# Side-chain swaps in a minibinder against precorrin-8X methylmutase

The target was precorrin-8X methylmutase, a bacterial enzyme of vitamin B12 biosynthesis. Its site spanned several helices and loops, mixing hydrophobic side chains, charged groups and exposed backbone. The 75-residue binder faced it with two helices.

Target sequence: MKPQAIEDLSFSIIDAEAPAHDYDPATWSIIRRMIHSTADFDYASCVVVSPTAVTAGIQALQQGCTIITDTEMARMGIRKAPLKAFNSQVICRIQDPEVARIAEEKGITRAKAAVDQVADAYGTDIFVIGNAPTALLRIVELTAQGKLNPALVVGLPVGFVNAAESKAALRQTAIPHITNIGRKGGSPVAASVINALILLALGSTPHSGEMP

Starting binder: MTPAEEKARRRRLGALTLKLFEAQREQHMEILVHTMVLDAEDAGIGGDDEEGIDMDEVRREAEAAVDQNAAIFLD

Modelled complex:
């Protein structure tokens, strides 16, 4: 079965099995892709989308932006070919030797150091956090200090320690954001949010005229 | 709790999260490979007049990305 046919089948199953909801079509297309990437219907109820997040993400992509991920897995999971249509790109600094040097010098995590490294050059771009609560908390901190002004933060760290707390901190800010409540998250679901926004930004229909 | 004790606790809980992540390694690999194949097709790699997508390279890159993500849980 072709990859596109697998997606079409998955989305039709999700649409048929989803609990009743009142999401607008654009928001549902994002949440549906999150469910698709995780096989977890909890995302139908635990996702939080701030009022301007979808519009802000689409506009940033269309104007040409950099998407910064905390993991290579999230970067690898984001569709790169369609980003070229916008003169947009996705990067991950987690394996940069300079980030490792900064982390060692400051006694901080590599994920936090990677945020510090990109803050000046990409401070108004999109940040995608699929793993590290320390990176998400650093983005919140730098924004409060006026050192970042992200167009959008996709905050979906996963795990038992600080993941839920870092997302709660993000939800208390004026930053445009897409996040969830609780311990669930991860690089695949974080990347899926961006892939859905890419399709919305293209104004295209998914495979054979379906919505994203 | 002291800072050292808190750091040790975070590492133990990160190790638990790593175990759960590794139990799903094959699913994570499939998701990445699927995305990378779609990108290659959209870029014209594997089109009418070209060689097929190098699936061994796709798999190696996907595995490296999964391995890097796994390492973060212990950071």
């Amino acid at each position: 079965m072709k990859p596109q046919a697998i997606e079409d089948l998955s989305f039709s199953i999700i649409d048929a099995e989803a609990p009743a909801h009142d999401y607008d079509p654009a928001t549902w297309s994002i949440i549906r892709r999150m469910i698709h990437s995780t096989a977890d219907f909890d995302y139908a109820s635990c996702v939080v989308v701030s009022p301007t997040a979808v519009t802000a993400g689409i506009q940033a992509l269309q104007q040409g932006c950099t998407i910064i991920t905390d993991t290579e897995m999230a970067r690898m999971g984001i569709r790169k070919a369609p980003l070229k249509a916008f003169n947009s790109q996705v990067i991950c600094r987690i394996q940069d030797p300079e980030v490792a040097r900064i982390a060692e010098e400051k006694g901080i995590t590599r994920a936090k150091a990677a945020v510090d490294q990109v803050a000046d050059a990409y401070g108004t771009d999109i940040f995608v956090i699929g793993n590290a609560p320390t990176a998400l908390l650093r983005i919140v901190e730098l924004t409060a200090q006026g050192k970042l002004n992200p167009a959008l933060v996709v905050g979906l760290p996963v795990g038992f320690v600080n993941a839920a707390e870092s997302k709660a901190a993000l939800r208390q800010t004026a930053i445009p954001h897409i996040t969830n409540i609780g311990r669930k998250g991860g690089s695949p679901v974080a990347a899926s949010v961006i892939n859905a926004l890419i399709l919305l930004a293209l104004g295209s229909t998914p495979h054979s005229g379906e919505m994203p | 709790m002291t800072p050292a004790e808190e750091k040790a606790r975070r590492r133990r809980l990160g190790a638990l999260t790593l175990k759960l992540f590794e139990a799903q390694r094959e699913q994570h690999m499939e998701i990445l490979v699927h995305t990378m194949v779609l990108d290659a097709e959209d870029a014209g790699i594997g089109g009418d007049d070209e060689e097929g997508i190098d699936m061994d390279e796709v798999r190696r890159e996907a595995e490296a990305a999964v391995d890097q993500n796994a390492a973060i849980f212990l950071d």

Nothing was measured in a lab: every structure and outcome came from computational prediction. Each design was made from the best one so far, the parent, and compared with it.

## The middle of helix 1

The first design was His28Arg, at a binder histidine that rested against target Met73. As for this swap, the binder ended up with weaker predicted binding. No reliable pose emerged, but a long, charged side chain may have been a poor neighbour for methionine.

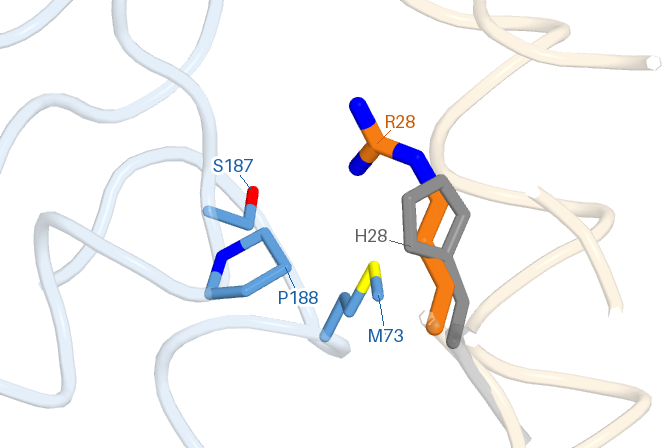
His28Arg, with the old side chain gray, the new one orange, and target Met73, Ser187 and Pro188 blue. Each close-up shows one of several predicted models, with close polar atoms joined by dashes; the description keeps to bonds found in a majority of the models.

His28Trp + Phe73Leu changed the same histidine and a helix 2 phenylalanine that touched target Asn131. What the pair did, basically, was reduce predicted binding. The binder's placement was uncertain, and either extra bulk at position 28 or the lost ring at 73 could have been responsible.

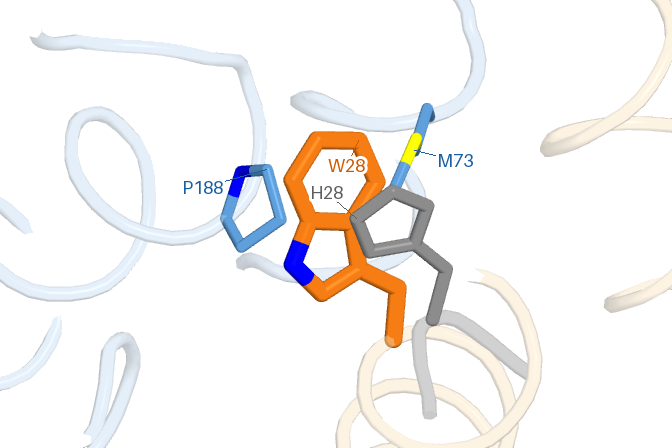
His28Trp beside target Met73 and Pro188.

## Helix 1 along target Arg79

In Thr35Leu + Asp39Tyr, the original threonine lay against target Gly77 and Arg79. The aspartate formed a salt bridge with Arg79 and hydrogen-bonded to the backbone of target Lys80 and Ala81. Following these swaps, the binder was predicted to bind far less tightly. It had no dependable pose, plausibly because bulky residues had displaced small polar ones.

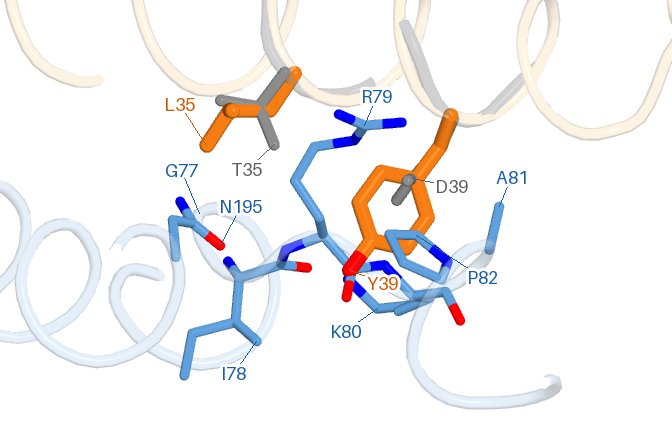
Thr35Leu + Asp39Tyr laid onto the parent's pose, near target Gly77, Arg79, Lys80 and Ala81.

Leu38Tyr + Asp39Lys replaced that aspartate and a leucine that touched target Pro3 and Arg79. For this binder, predicted association was strongly disfavored relative to the parent. The contacts could not be trusted, though lysine beside target Arg79 and Lys80 suggested charge repulsion.

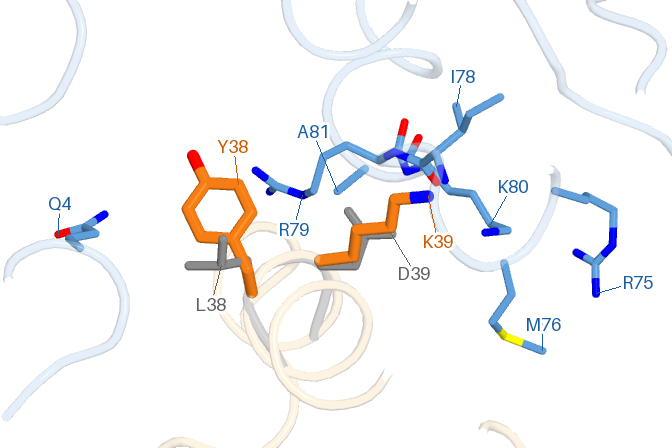
Leu38Tyr + Asp39Lys laid onto the parent's pose, near target Gln4, Arg79 and Lys80.

Leu38Glu + Asp75Trp changed the same leucine and the binder's last residue, which hydrogen-bonded to the backbone of target Arg110. This binder ended up binding worse in the prediction. Without a settled pose, lost leucine packing could not be told apart from a lost terminal hydrogen bond.

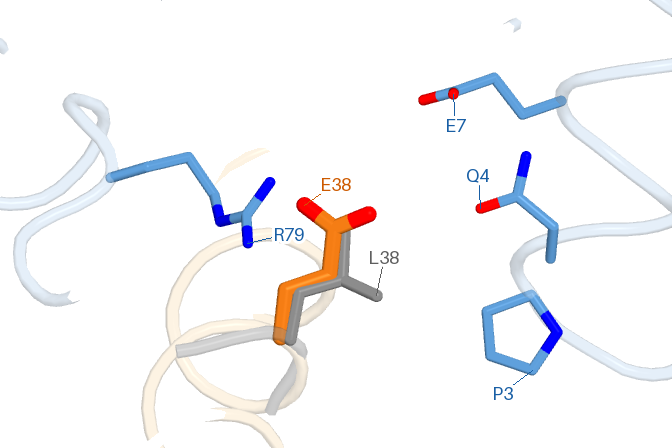
Leu38Glu among target Pro3, Gln4, Glu7 and Arg79.

## The surface from target Thr71 to Met76

Ile72Leu altered a helix 2 residue that sat against target Thr71. What it did was greatly boost predicted binding, and this design became the parent. Leucine kept the Thr71 contact and also reached target Ile94. Moving the branch one carbon outward probably improved the fit, and leucine generally suits helices better too.

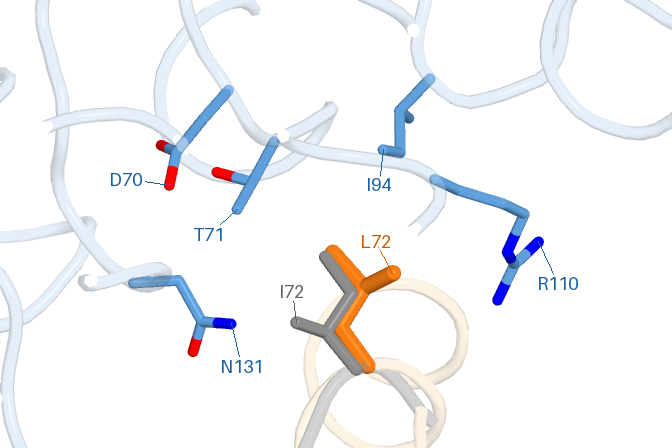
Ile72Leu with target Thr71, Ile94 and Asn131.

Leu32Ile + Ala65Leu involved both helices: the leucine had touched target Met73 and Met76, and the alanine target Glu72 and Met76. Following the swaps, the binder was expected to hold much less tightly. Binder Ile32 kept only Met73 and Leu65 only Met76, while binder Gln68 lost its hydrogen bond to the target's Glu72 backbone. The altered shapes may have kept the helices from seating closely.

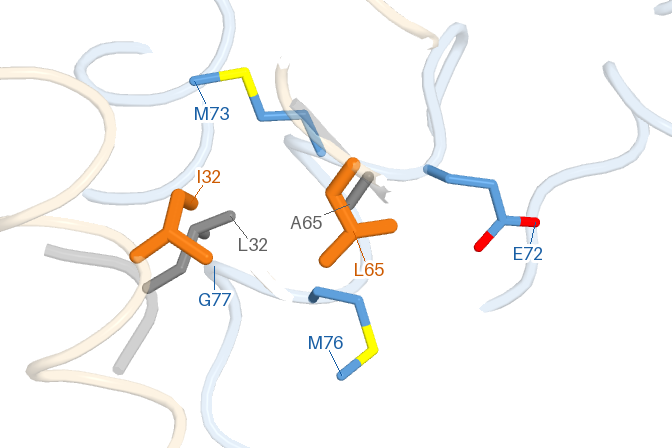
Leu32Ile + Ala65Leu against target Glu72, Met73, Met76 and Gly77.

## Helix 1 near target Ser37 and Pro3

Gln27His + Glu41Ile changed two helix 1 residues with no consistent target contact. Predicted association was favored over the parent, and both swaps were carried forward. Binder His27 hydrogen-bonded to the backbone of target Ser37, and Ile41 met target Pro3. Either could have supplied the gain, which came even though binder Asp39 lost its salt bridge.

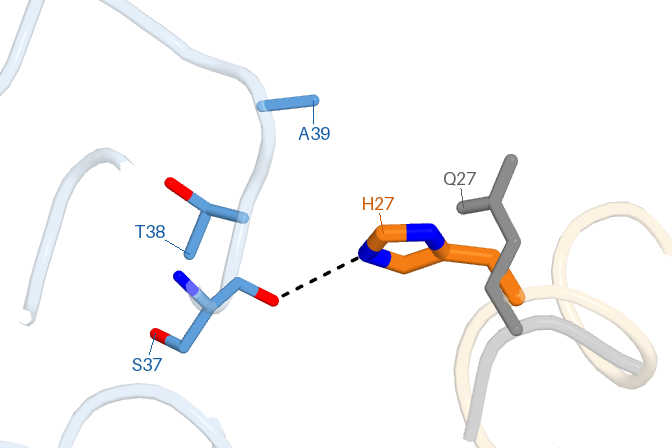
Gln27His beside target Ser37, Thr38 and Ala39.

Leu38Met replaced a leucine that now touched only target Pro3. The binder ended up with about the same predicted binding, so the parent stayed. Methionine reached target Arg79 as well as Pro3, but contacts elsewhere came and went, perhaps cancelling out.

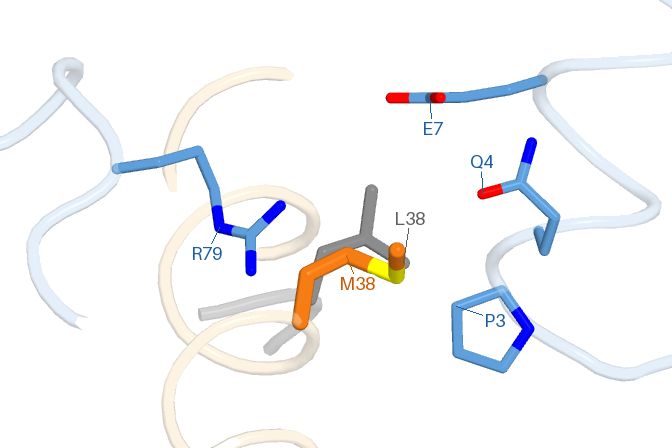
Leu38Met among target Pro3, Gln4, Glu7 and Arg79.

## Both helices across the centre of the site

In Ala65Lys + Gln68His, the alanine had nestled against target Glu72, Met73 and Met76, while the glutamine bonded to the Glu72 backbone and touched target Gln95. What the pair did was sharply reduce predicted binding. No clear pose resulted. Both designs that enlarged binder Ala65 fared badly, suggesting limited room, although neither changed it alone.

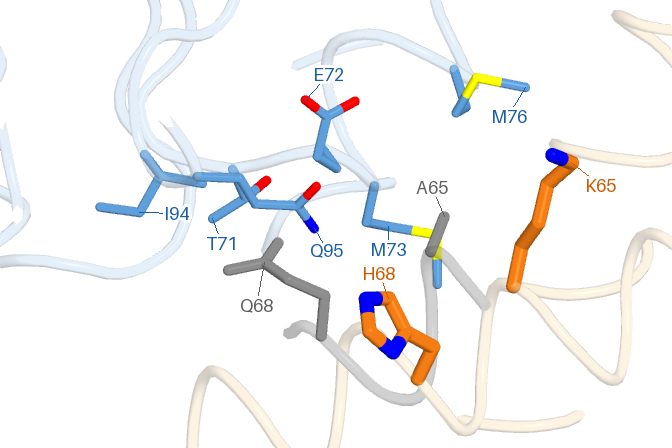
Ala65Lys + Gln68His near target Glu72, Met73, Met76 and Gln95.

Asp39Gln changed only the aspartate, which still hydrogen-bonded to the backbone of target Lys80 and Ala81. Following this swap, the binder was predicted to bind far less tightly, and it could not be placed reliably. Those target residues began a helix, where free backbone NH groups typically welcome a short, negative side chain. Glutamine, longer and neutral, probably could not fill that role.

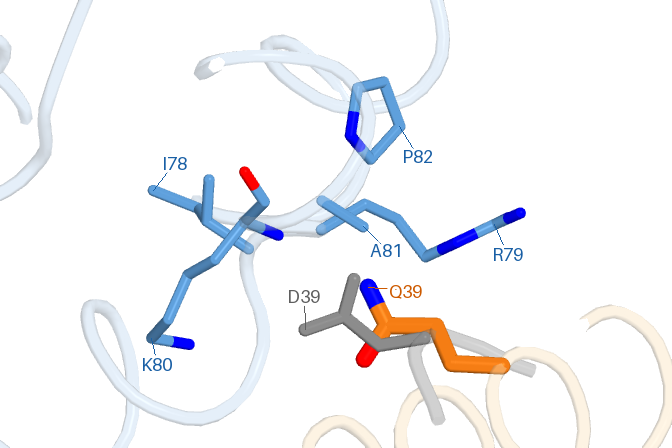
Asp39Gln laid onto the parent's pose, beside target Arg79, Lys80 and Ala81.

Asp48Leu + Asn69Tyr replaced a loop aspartate salt-bridged to target Lys2, and a helix 2 asparagine that touched target Thr71 and Met73 and hydrogen-bonded to Asn131 and Ser187. For this binder, computed association was on par with the parent, which was retained. Leu48 made no lasting contact, whereas Tyr69 lay against all four of the asparagine's partners and bonded to the backbone of target Gly130 and Ser187. A gain at one position may have offset a loss at the other.

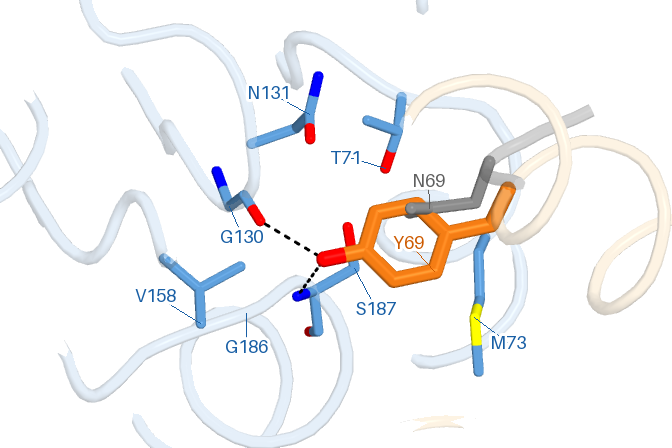
Asn69Tyr with target Thr71, Met73, Gly130, Asn131 and Ser187.

Asp39Tyr + Ala43Ile changed the backbone-binding aspartate and an alanine that only grazed target Ala81. The binder ended up far worse in predicted binding. Its pose was unresolved, but losing the aspartate may have been enough to explain the drop.

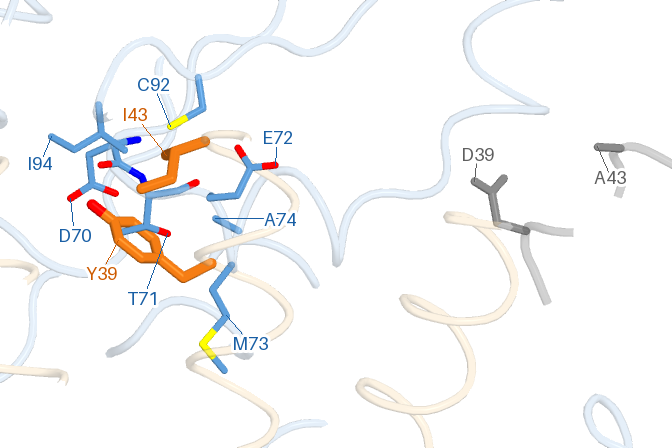
Asp39Tyr + Ala43Ile laid onto the parent's pose, with target Thr71, Glu72, Met73 and Ile94 drawn.

Ile31Gln + Asp39Ser replaced the same aspartate and an isoleucine that leaned on target Ser37. What this did, basically, was cut predicted binding steeply. There was no trustworthy pose to inspect. Being small and polar was apparently not enough at position 39, though the other swap could have contributed.

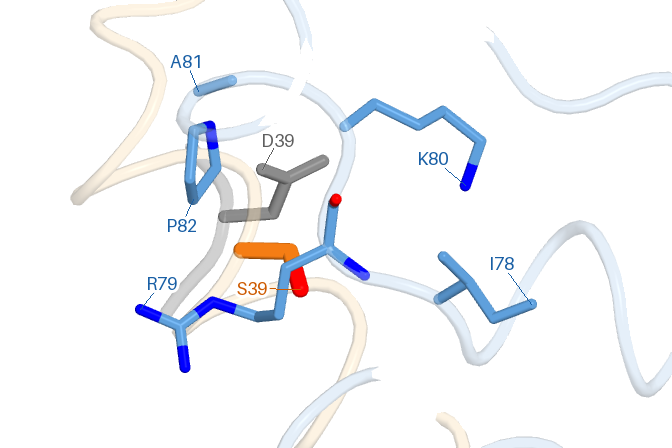
Asp39Ser laid onto the parent's pose, near target Arg79, Lys80 and Ala81.

## The binder's phenylalanines

Phe73Thr changed the helix 2 ring that lay against target Asn131 and Val158. Following the swap, modelled binding was much weaker. Threonine hydrogen-bonded to Asn131 but no longer reached Val158, so the new bond apparently could not replace the ring's broad packing.

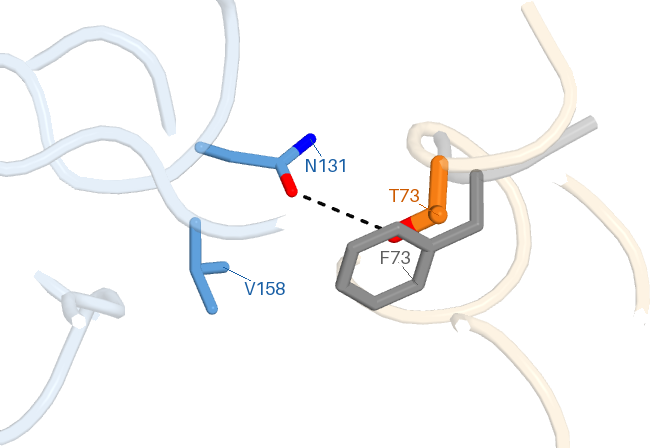
Phe73Thr beside target Asn131 and Val158.

Phe21Leu altered a helix 1 ring that touched target Met73. For this binder, predicted association was disfavored relative to the parent. Leucine met target Val158 instead, and binder Gln68 and Asn69 lost hydrogen bonds. The ring may have helped hold both helices in position.

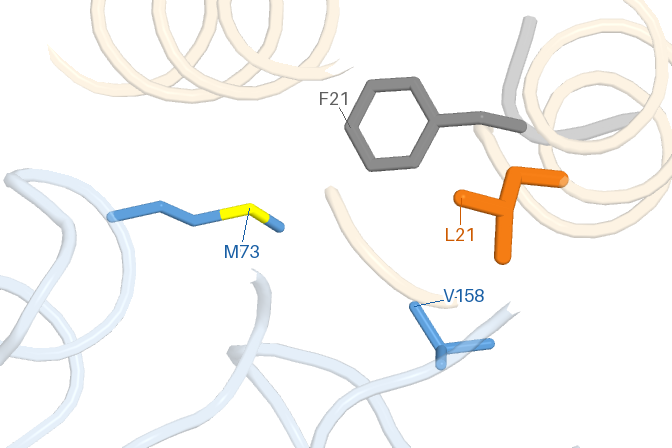
Phe21Leu with target Met73 and Val158.

## The flanks of the site

Asp42Asn replaced a helix 1 aspartate salt-bridged to target Arg79. The binder ended up with far weaker predicted binding and no well-defined pose. Since asparagine is nearly the same size, the missing negative charge was the likely cause.

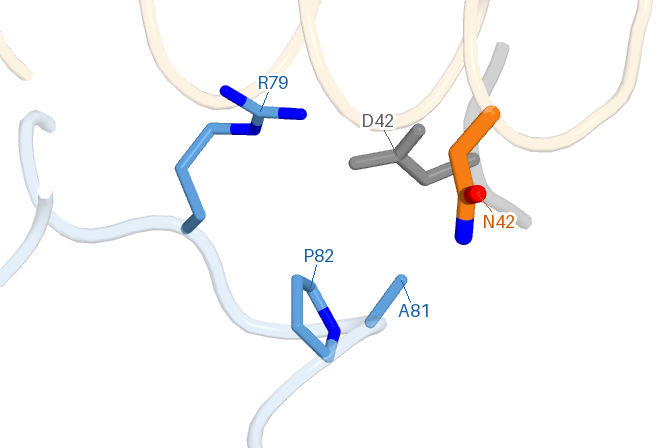
Asp42Asn laid onto the parent's pose, near target Arg79, Ala81 and Pro82.

Leu20Glu + Leu38Met changed helix 1 leucines that touched target Phe160 and Pro3, respectively. What the pair did was boost predicted binding, and both swaps were kept. Glu20 formed a salt bridge with target Arg183, while Met38 contacted target Pro3, Gln4 and Arg79. Leu38Met alone had made little difference to this same parent, which pointed to the glutamate, by itself or together with methionine.

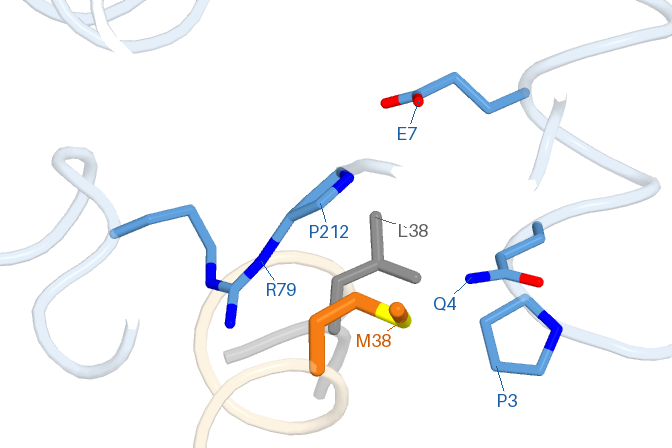
Leu38Met with target Pro3, Gln4, Glu7, Arg79 and Pro212.

## The whole interface

The best design carried Leu20Glu + Gln27His + Leu38Met + Glu41Ile + Ile72Leu. It had a confidently modelled interface and was predicted to bind far better than the start.

Final binder: MTPAEEKARRRRLGALTLKEFEAQREHHMEILVHTMVMDAIDAGIGGDDEEGIDMDEVRREAEAAVDQNAALFLD

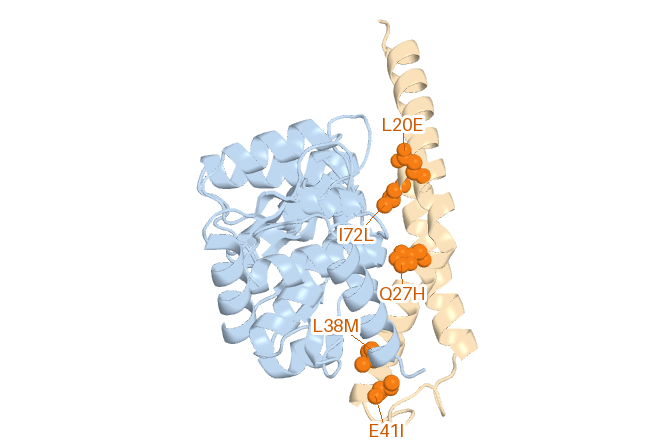
The final complex, with the target pale blue, the binder pale orange and side chains that differ from the start as orange spheres.

The predictions favored aspartates at binder positions 39 and 42, facing target Arg79 and the backbone just after it. They also favored leucine at binder position 72 against target Thr71, phenylalanines at binder positions 21 and 73, and histidine at 28. Evidence from paired swaps was less direct, but supported an acid at 20 for target Arg183, a backbone hydrogen-bonding partner at 27, hydrophobic side chains at 38 and 41 around target Pro3, and a small residue at 65.

By the same predictions, the things to avoid in the binder were removing the charge at 39 or 42, shrinking either phenylalanine, putting arginine at 28, and probably adding bulk at 65.